Editing a minibinder against large ribosomal subunit protein uL5

The target is large ribosomal subunit protein uL5 from candidate phyla bacteria: MRLYERIKKEIRPALGKKYHLSELALPKIEKVIITVGIGPFKEKNESLEAIEKELTLISGQKPKMSRAKKSISGFKIRQGQLVGYVVTLRGKRMWGFIEKIVTIVLPRIRDFDGINPKSFDKSSNLTIGIKEQLAFPEIRADEIKENWGMSITFSLKNTANKDLVREYLEEIGFKFSDSKNSKDKE

The starting binder is: GEEEEELEKIISILEEKLSVLLDQLYEKFTNGGDSDEGIQQFAQMQSQFIKVYDELEEVEERLERLRRRQ

This is the structural model for those sequences.
């Protein structure tokens, strides 16, 4: 059963019963935002093209380019200079990406012991960093020109109950470094 | 018209804010420590990025609706 169907048929109904909430009141992931800063690659056009291509493979859609409109203090960024890529995933593409993250990408990270709970912001949005694109199955090691990393943010709605948000994400497959499973191995 | 130009100016301002935030997030991602404070600061910066990003999407939708009426 695909993650999206399991969420719809099993996870959300069970949480609704447990917390005495309607489907509309349960937390939901609205969108996933992938951001890539290109600081190390500012003057490496071939590397930038490779990053754009690889991010398109990973996300399934072409990224927006983010460019500076003005010179930024510190003399490092000039007007019109590319500063990064942004991808926003919604709907079926988003759920396919989330399933890939929790079932393939995160388990491939060496010494991964869970997401630090401080990665939640005040609105209970969750942000994780992936240091190397090689964690993604779409990326072939013999075709990599540069190692690059990305930030992934899961934008959530209906987040007033933080315990419910945490449990919902854990049922989806997210693992947190302070989970009872880590502490209860004995 | 004047409304279209005003919305385009707002979009330009928001895109510049996003560009600055994206660069600051990248710097924090590469140079920040793995301490709880560093992770929390990164998450707070990402929250600010998302707030600006959501505002940009709203303004872009308003501009699209305006252009379809013309």
């Amino acid at each position: 059963m695909r993650l999206y169907e399991r969420i719809k048929k099993e996870i959300r109904p069970a949480l609704g019963k447990k917390y005495h909430l309607s489907e509309l009141a349960l937390p939901k992931i609205e969108k996933v935002i992938i951001t890539v800063g290109i600081g190390p690659f500012k003057e490496k056009n071939e590397s930038l093209e490779a990053i754009e291509k690889e991010l398109t493979l990973i996300s399934g859609q072409k990224p927006k380019m983010s460019r500076a409109k003005k010179s930024i203090s510190g003399f490092k960024i000039r007007q019109g200079q590319l500063v990064g890529y942004v991808v926003t995933l919604r709907g079926k593409r988003m759920w396919g990406f989330i399933e890939k993250i929790v079932t393939i990408v995160l388990p491939r990270i060496r010494d991964f012991d869970g997401i630090n709970p401080k990665s939640f912001d005040k609105s209970s949005n969750l942000t994780i960093g992936i240091k190397e694109q090689l964690a993604f199955p779409e990326i072939r090691a013999d075709e990599i020109k540069e190692n690059w990393g990305m930030s992934i943010t899961f934008s959530l709605k209906n987040t007033a109950n933080k315990d419910l948000v945490r449990e919902y994400l854990e049922e989806i497959g997210f693992k947190f470094s302070d989970s009872k499973n880590s502490k209860d191995k004995e | 018209g004047e409304e279209e130009e005003e919305l385009e100016k707002i979009i330009s301002i928001l895109e510049e804010k996003l560009s600055v935030l994206l660069d600051q997030l990248y710097e924090k991602f590469t140079n920040g420590g793995d301490s709880d404070e560093g992770i929390q600061q990164f998450a707070q910066m990402q929250s600010q990025f998302i707030k600006v990003y959501d505002e940009l999407e709203e303004v872009e939708e308003r501009l699209e609706r305006l252009r379809r009426r013309q």

Nothing here is measured in a lab; every structure and outcome is a computed prediction.

1. Q: Pick the word for the Glu16Lys+Gln40Asp+Ser47Glu mutant's predicted binding: stronger or weaker? A: Weaker, so the starting binder remains the running best. Originally, binder Glu16 rests against target Lys70, Gln40 grazes target Lys118, and Ser47 hydrogen-bonds to target Asp121. The mutant cannot be placed reliably, but a glutamate beside that aspartate may be repelled.

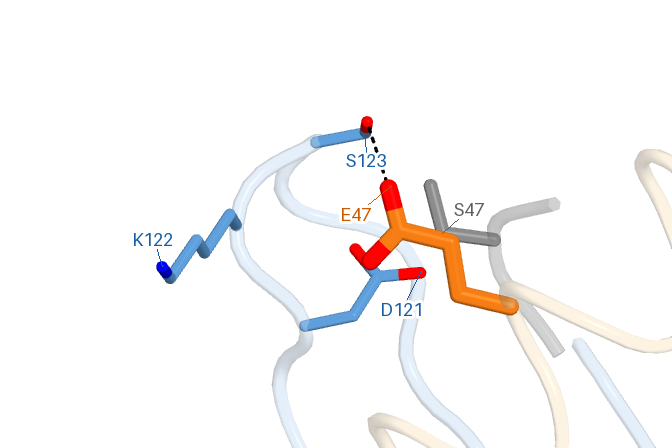
Ser47Glu is shown with the old side chain gray, the new one orange, and target Asp121, Lys122 and Ser123 blue. The close-ups each come from a single predicted structure, whose polar contacts are dashed; a bond that most other predictions lack is treated as absent in the text.

2. Q: Does Ser47Tyr+Ile50Gln favour or disfavour predicted binding? A: It disfavours binding and is dropped. In the binder's second helix, Ser47 bonds to target Asp121, while Ile50 sits against target Ile33 and Thr153. No dependable complex emerges; tyrosine may crowd the first site, or polar glutamine may suit the second poorly.

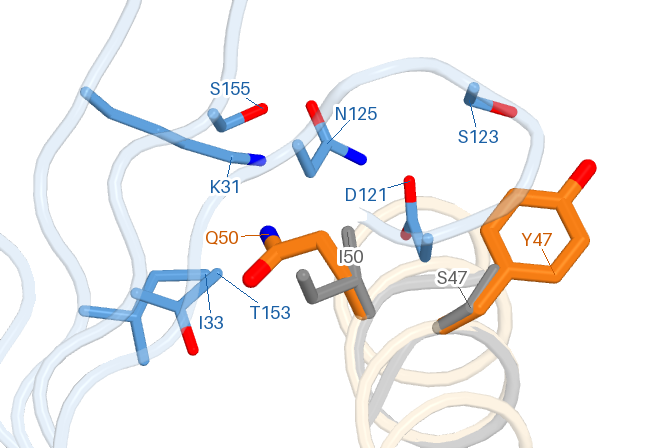
Ile50Gln+Ser47Tyr is overlaid on the earlier pose, with target Ile33, Asp121 and Thr153.

3. Q: Is predicted binding better after Asp36Tyr+Ala43Asn, or not? A: It is worse, and neither edit is kept. Binder Asp36 hydrogen-bonds to target Asn116 and touches target Lys118, while Ala43 nestles against target Ser119. The mutant's placement is uncertain, but larger side chains may fit this patch badly.

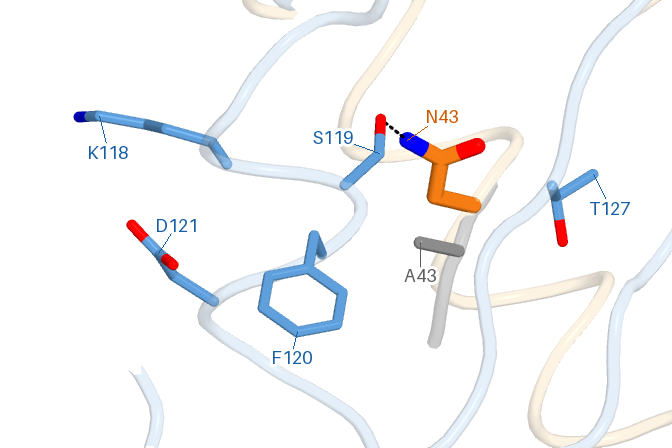
Ala43Asn appears with target Lys118, Ser119 and Asp121.

4. Q: What happens to predicted binding with Ile39Val+Glu57Tyr+Glu60Leu? A: It weakens, and the running best stands. Binder Ile39 contacts target Asn116, Lys118 and Ser119. Binder Glu57 forms salt bridges with target Lys31 and Arg90, as Glu60 does with target Lys64. The new contacts are unknown, but neutral replacements cannot keep those charge pairs, a plausible cost.

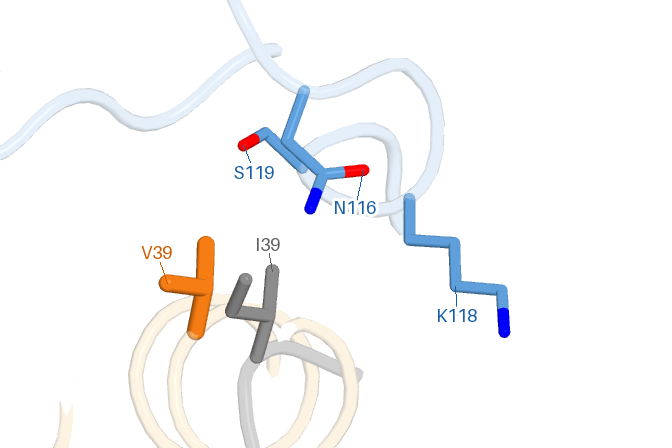
Ile39Val appears with target Asn116, Lys118 and Ser119.

5. Q: What does Ile50Gln+Glu60Tyr do to the modelled interaction? A: It loosens it, so both edits are discarded. The binder gives up the isoleucine against target Ile33 and Thr153, and the acid paired with target Lys64. No trustworthy pose results. Ile50Gln has now been in two weaker mutants, but never alone, so its share is unclear.

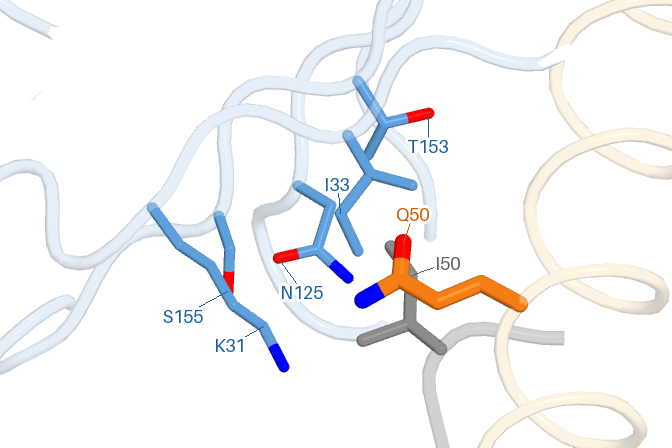
Ile50Gln appears with target Lys31, Ile33 and Thr153.

6. Q: Would Glu15Asp+Ala43Glu be expected to mature affinity? A: No, predicted affinity erodes, and the pair is dropped. Binder Glu15, in the first helix, forms a salt bridge with target Lys69, and Ala43 touches target Ser119. Without a reliable complex, the reasons are guesses: aspartate may fall short of the lysine, or glutamate may crowd alanine's space.

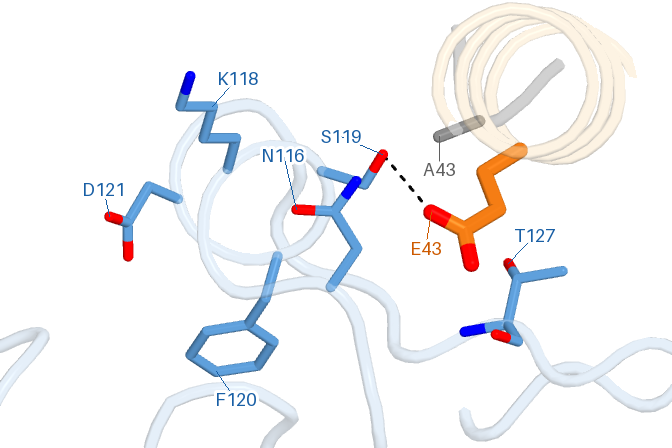
Ala43Glu appears with target Ser119, Phe120 and Asp121.

7. Q: Is the Gln46Val+Glu57Ile mutant's predicted binding stronger or weaker? A: Weaker, leaving the running best unchanged. Binder Gln46 touches target Thr127 and hydrogen-bonds to target Thr153, while Glu57 pairs with target Lys31 and Arg90. The mutant's position is unresolved. Both replacements are nonpolar and branch near the backbone, which may cost charge pairing and some helix stability.

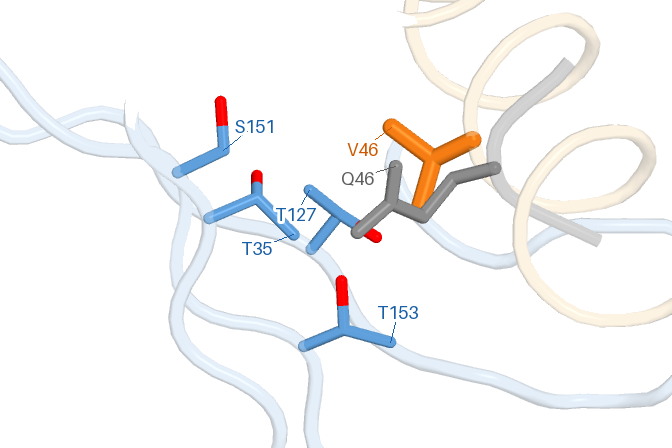
Gln46Val appears with target Thr35, Thr127, Ser151 and Thr153.

8. Q: Is binding predicted to be favoured or disfavoured by Glu15Arg+Glu57Arg? A: Disfavoured, so the glutamates stay. Binder Glu15 faces target Lys69, and Glu57 faces target Lys31 and Arg90. No convincing arrangement is found, but arginines would probably turn attraction into repulsion at both sites.

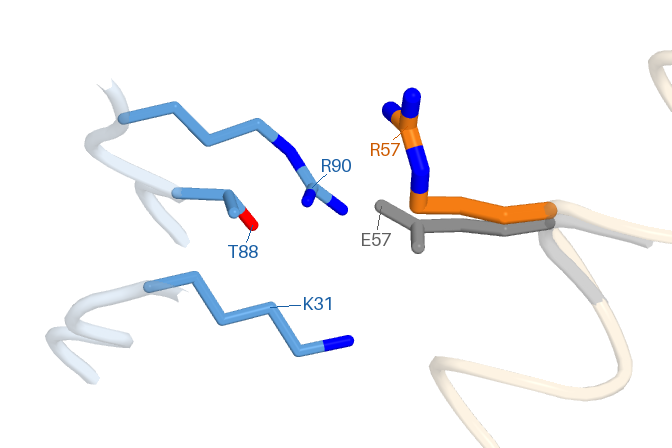
Glu57Arg is overlaid on the earlier pose, with target Lys31, Thr88 and Arg90.

9. Q: Is predicted binding better after Glu16Gln+Tyr26Asp+Gln46Asn, or not? A: Far better, and this mutant becomes the running best. Where binder Glu16 only leans on target Lys70, Gln16 contacts target Lys69 and Lys70 and hydrogen-bonds to their backbone. Binder Tyr26 covers the target's Gly37, Gly39 and Pro40; Asp26 still touches the first glycine and bonds to the backbone of the second. Binder Asn46 keeps target Thr127 but loses target Thr153, and the unedited binder Asp23 gains a salt bridge with target Lys76. Loops often leave backbone groups free for polar partners, which may explain the gain, though no single edit can be credited.

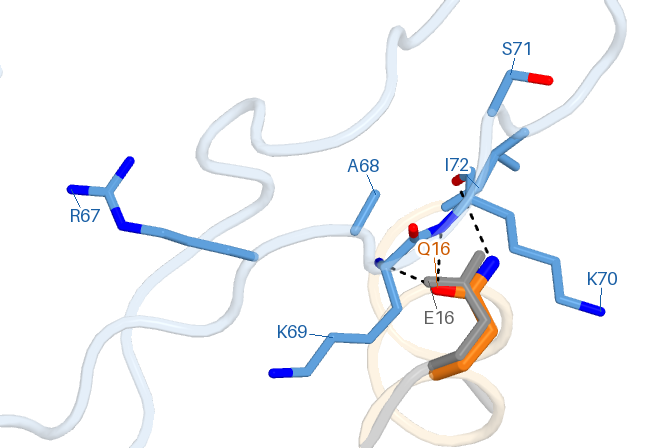
Glu16Gln appears with target Lys69, Lys70 and Ser71.

10. Q: What happens to predicted binding if we go with Glu15Met+Tyr53Gln+Glu57Asp? A: It gets much weaker, and the edits are set aside. Binder Glu15 and Glu57 pair with target Lys69 and Arg90 respectively. Binder Tyr53 lies on target Val86 and Thr88, hydrogen-bonding to the latter. The mutant has no settled pose; losing a charge, an aromatic ring and some reach could each contribute.

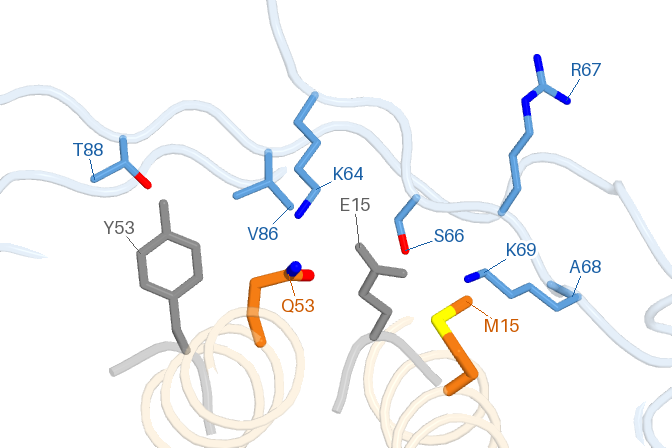
Tyr53Gln+Glu15Met appears with target Lys69, Val86 and Thr88.

11. Q: What does Ser12Arg+Asp54Gln do to the modelled interaction? A: It loosens it greatly, so the running best holds. Binder Ser12 just brushes target Lys69, and Asp54 forms a salt bridge with target Lys31. The new geometry is uncertain, but adding positive charge near one lysine and removing negative charge near another is probably unfavourable.

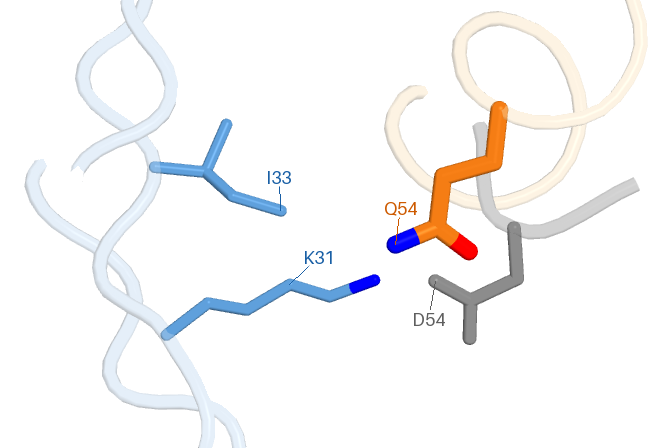
Asp54Gln appears with target Lys31 and Ile33.

12. Q: Would Asp36Glu+Phe49Trp+Tyr53Ile count as affinity-maturing in the predictions? A: No, predicted affinity falls sharply, and nothing carries forward. Binder Asp36 bonds to target Asn116, while Phe49 and Tyr53 cover the target's strand residues Thr35, Val86 and Thr88. No reliable complex shows what changes. Tryptophan may be too bulky, and isoleucine cannot supply tyrosine's hydrogen bond.

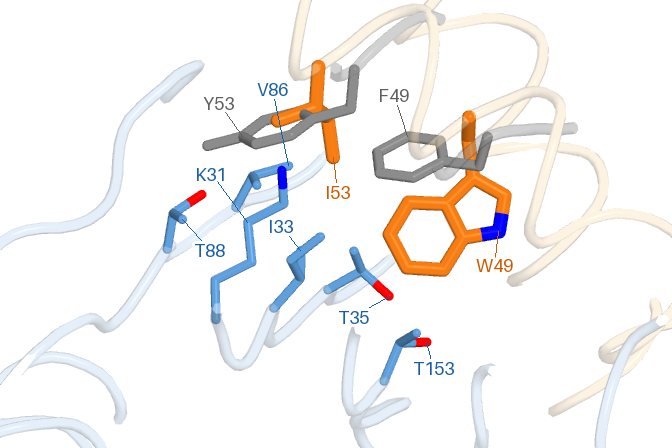
Tyr53Ile+Phe49Trp appears with target Thr35, Val86 and Thr88.

13. Q: Pick the word for predicted binding with Phe29Leu+Ser47Asn+Asp54Gly: stronger or weaker? A: Much weaker, so the mutant is dropped. Binder Leu29 keeps Phe29's neighbours and adds target Ile130, but loses a backbone hydrogen bond to target Lys131. Binder Asn47 trades target Asp121 for bonds to target Ser123 and Asn125. Binder Gly54 loses the salt bridge to target Lys31, and binder Glu15 and Gln16 lose their bonds to target Lys69. These losses may outweigh the gains, and glycine may also destabilise the helix.

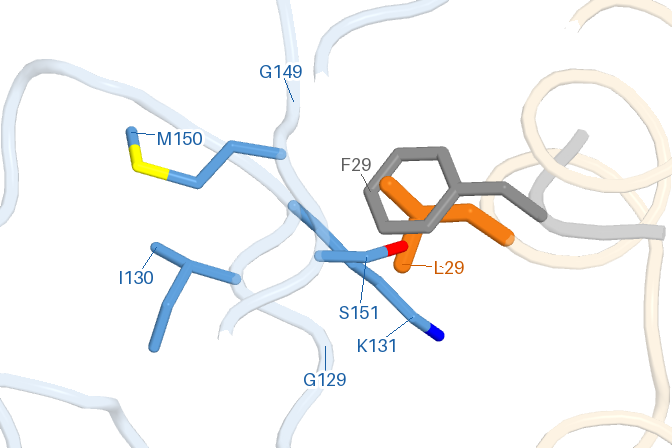
Phe29Leu appears with target Ile130, Lys131, Gly149 and Met150.

14. Q: Does Gln16Phe+Val20Leu+Asp54Tyr favour or disfavour predicted binding? A: It strongly disfavours binding and is not kept. Binder Phe16 exchanges glutamine's backbone bonds for contact with target Ile72, Phe75 and Ile77, while Leu20 loses valine's hold on target Ile72. Binder Tyr54 touches target Lys31 and Ile33 and bonds to target Thr88, but forfeits the salt bridge. Elsewhere, binder Asn46 and Glu57 gain bonds to target Thr127 and Lys64, while binder Ser19 and Asp23 lose theirs to target Arg67 and Lys76. The new packing seemingly cannot replace the polar grip on the target's loop.

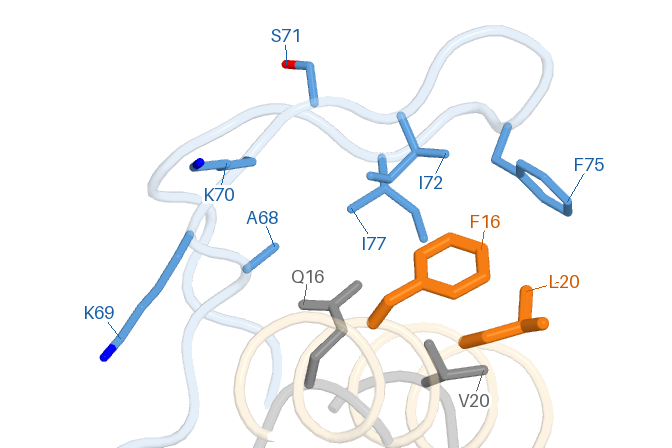
Gln16Phe+Val20Leu appears with target Lys69, Ile72, Phe75 and Ile77.

15. Q: Is predicted binding better after Ser19Ala+Gln44Asp, or not? A: Better, yes, and it becomes the running best. Binder Ala19 stays against target Ala68 but gives up serine's hydrogen bonds to target Ser66 and the Arg67 backbone. Binder Gln44 has no steady partner, whereas Asp44 grazes target Asp121 and Lys122. The contacts do not explain the gain, though alanine's preference for helices may help.

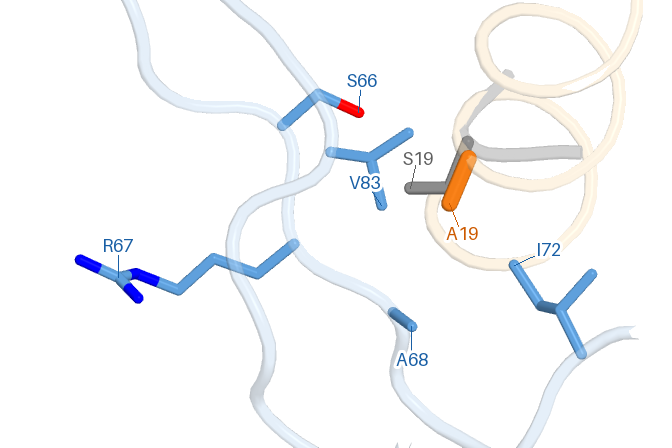
Ser19Ala appears with target Ser66, Arg67 and Ala68.

The overall best carries Glu16Gln+Ser19Ala+Tyr26Asp+Gln44Asp+Gln46Asn and is predicted to bind far better than the start, with a confidently modelled interface: GEEEEELEKIISILEQKLAVLLDQLDEKFTNGGDSDEGIQQFADMNSQFIKVYDELEEVEERLERLRRRQ

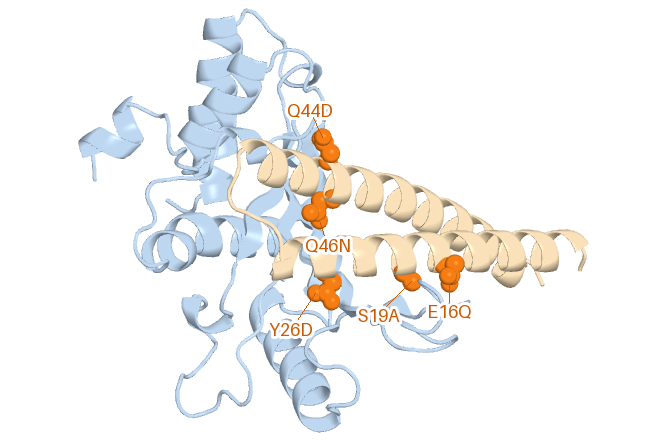
The final complex shows the target in pale blue, the binder in pale orange, and side chains that differ from the start as orange spheres.

The predictions favour a binder that meets this target's positive charges with acids: binder Glu15, Asp23, Asp54, Glu57 and Glu60 pair with target Lys69, Lys76, Lys31, Arg90 and Lys64 respectively. They also favour polar side chains that bond to the target's loops, through its backbone for binder Gln16, Asp26 and Gln40, and at target Asn116 and Asp121 for binder Asp36 and Ser47.

Over the target's strands, the favoured binder offers hydrophobic Leu22, Phe42, Phe49 and Ile50, plus Tyr53 with its ring and hydroxyl and a compact, polar Asn46. Binder Val20, Phe29 and Ile39 add packing nearby, and small alanines suit binder positions 19 and 43.

The predictions argue against removing or reversing the paired acids, enlarging binder positions 36, 43 and 47, making position 50 polar, or replacing the aromatics at 29, 49 and 53. Every mutant combines edits, so each of these preferences is an inference.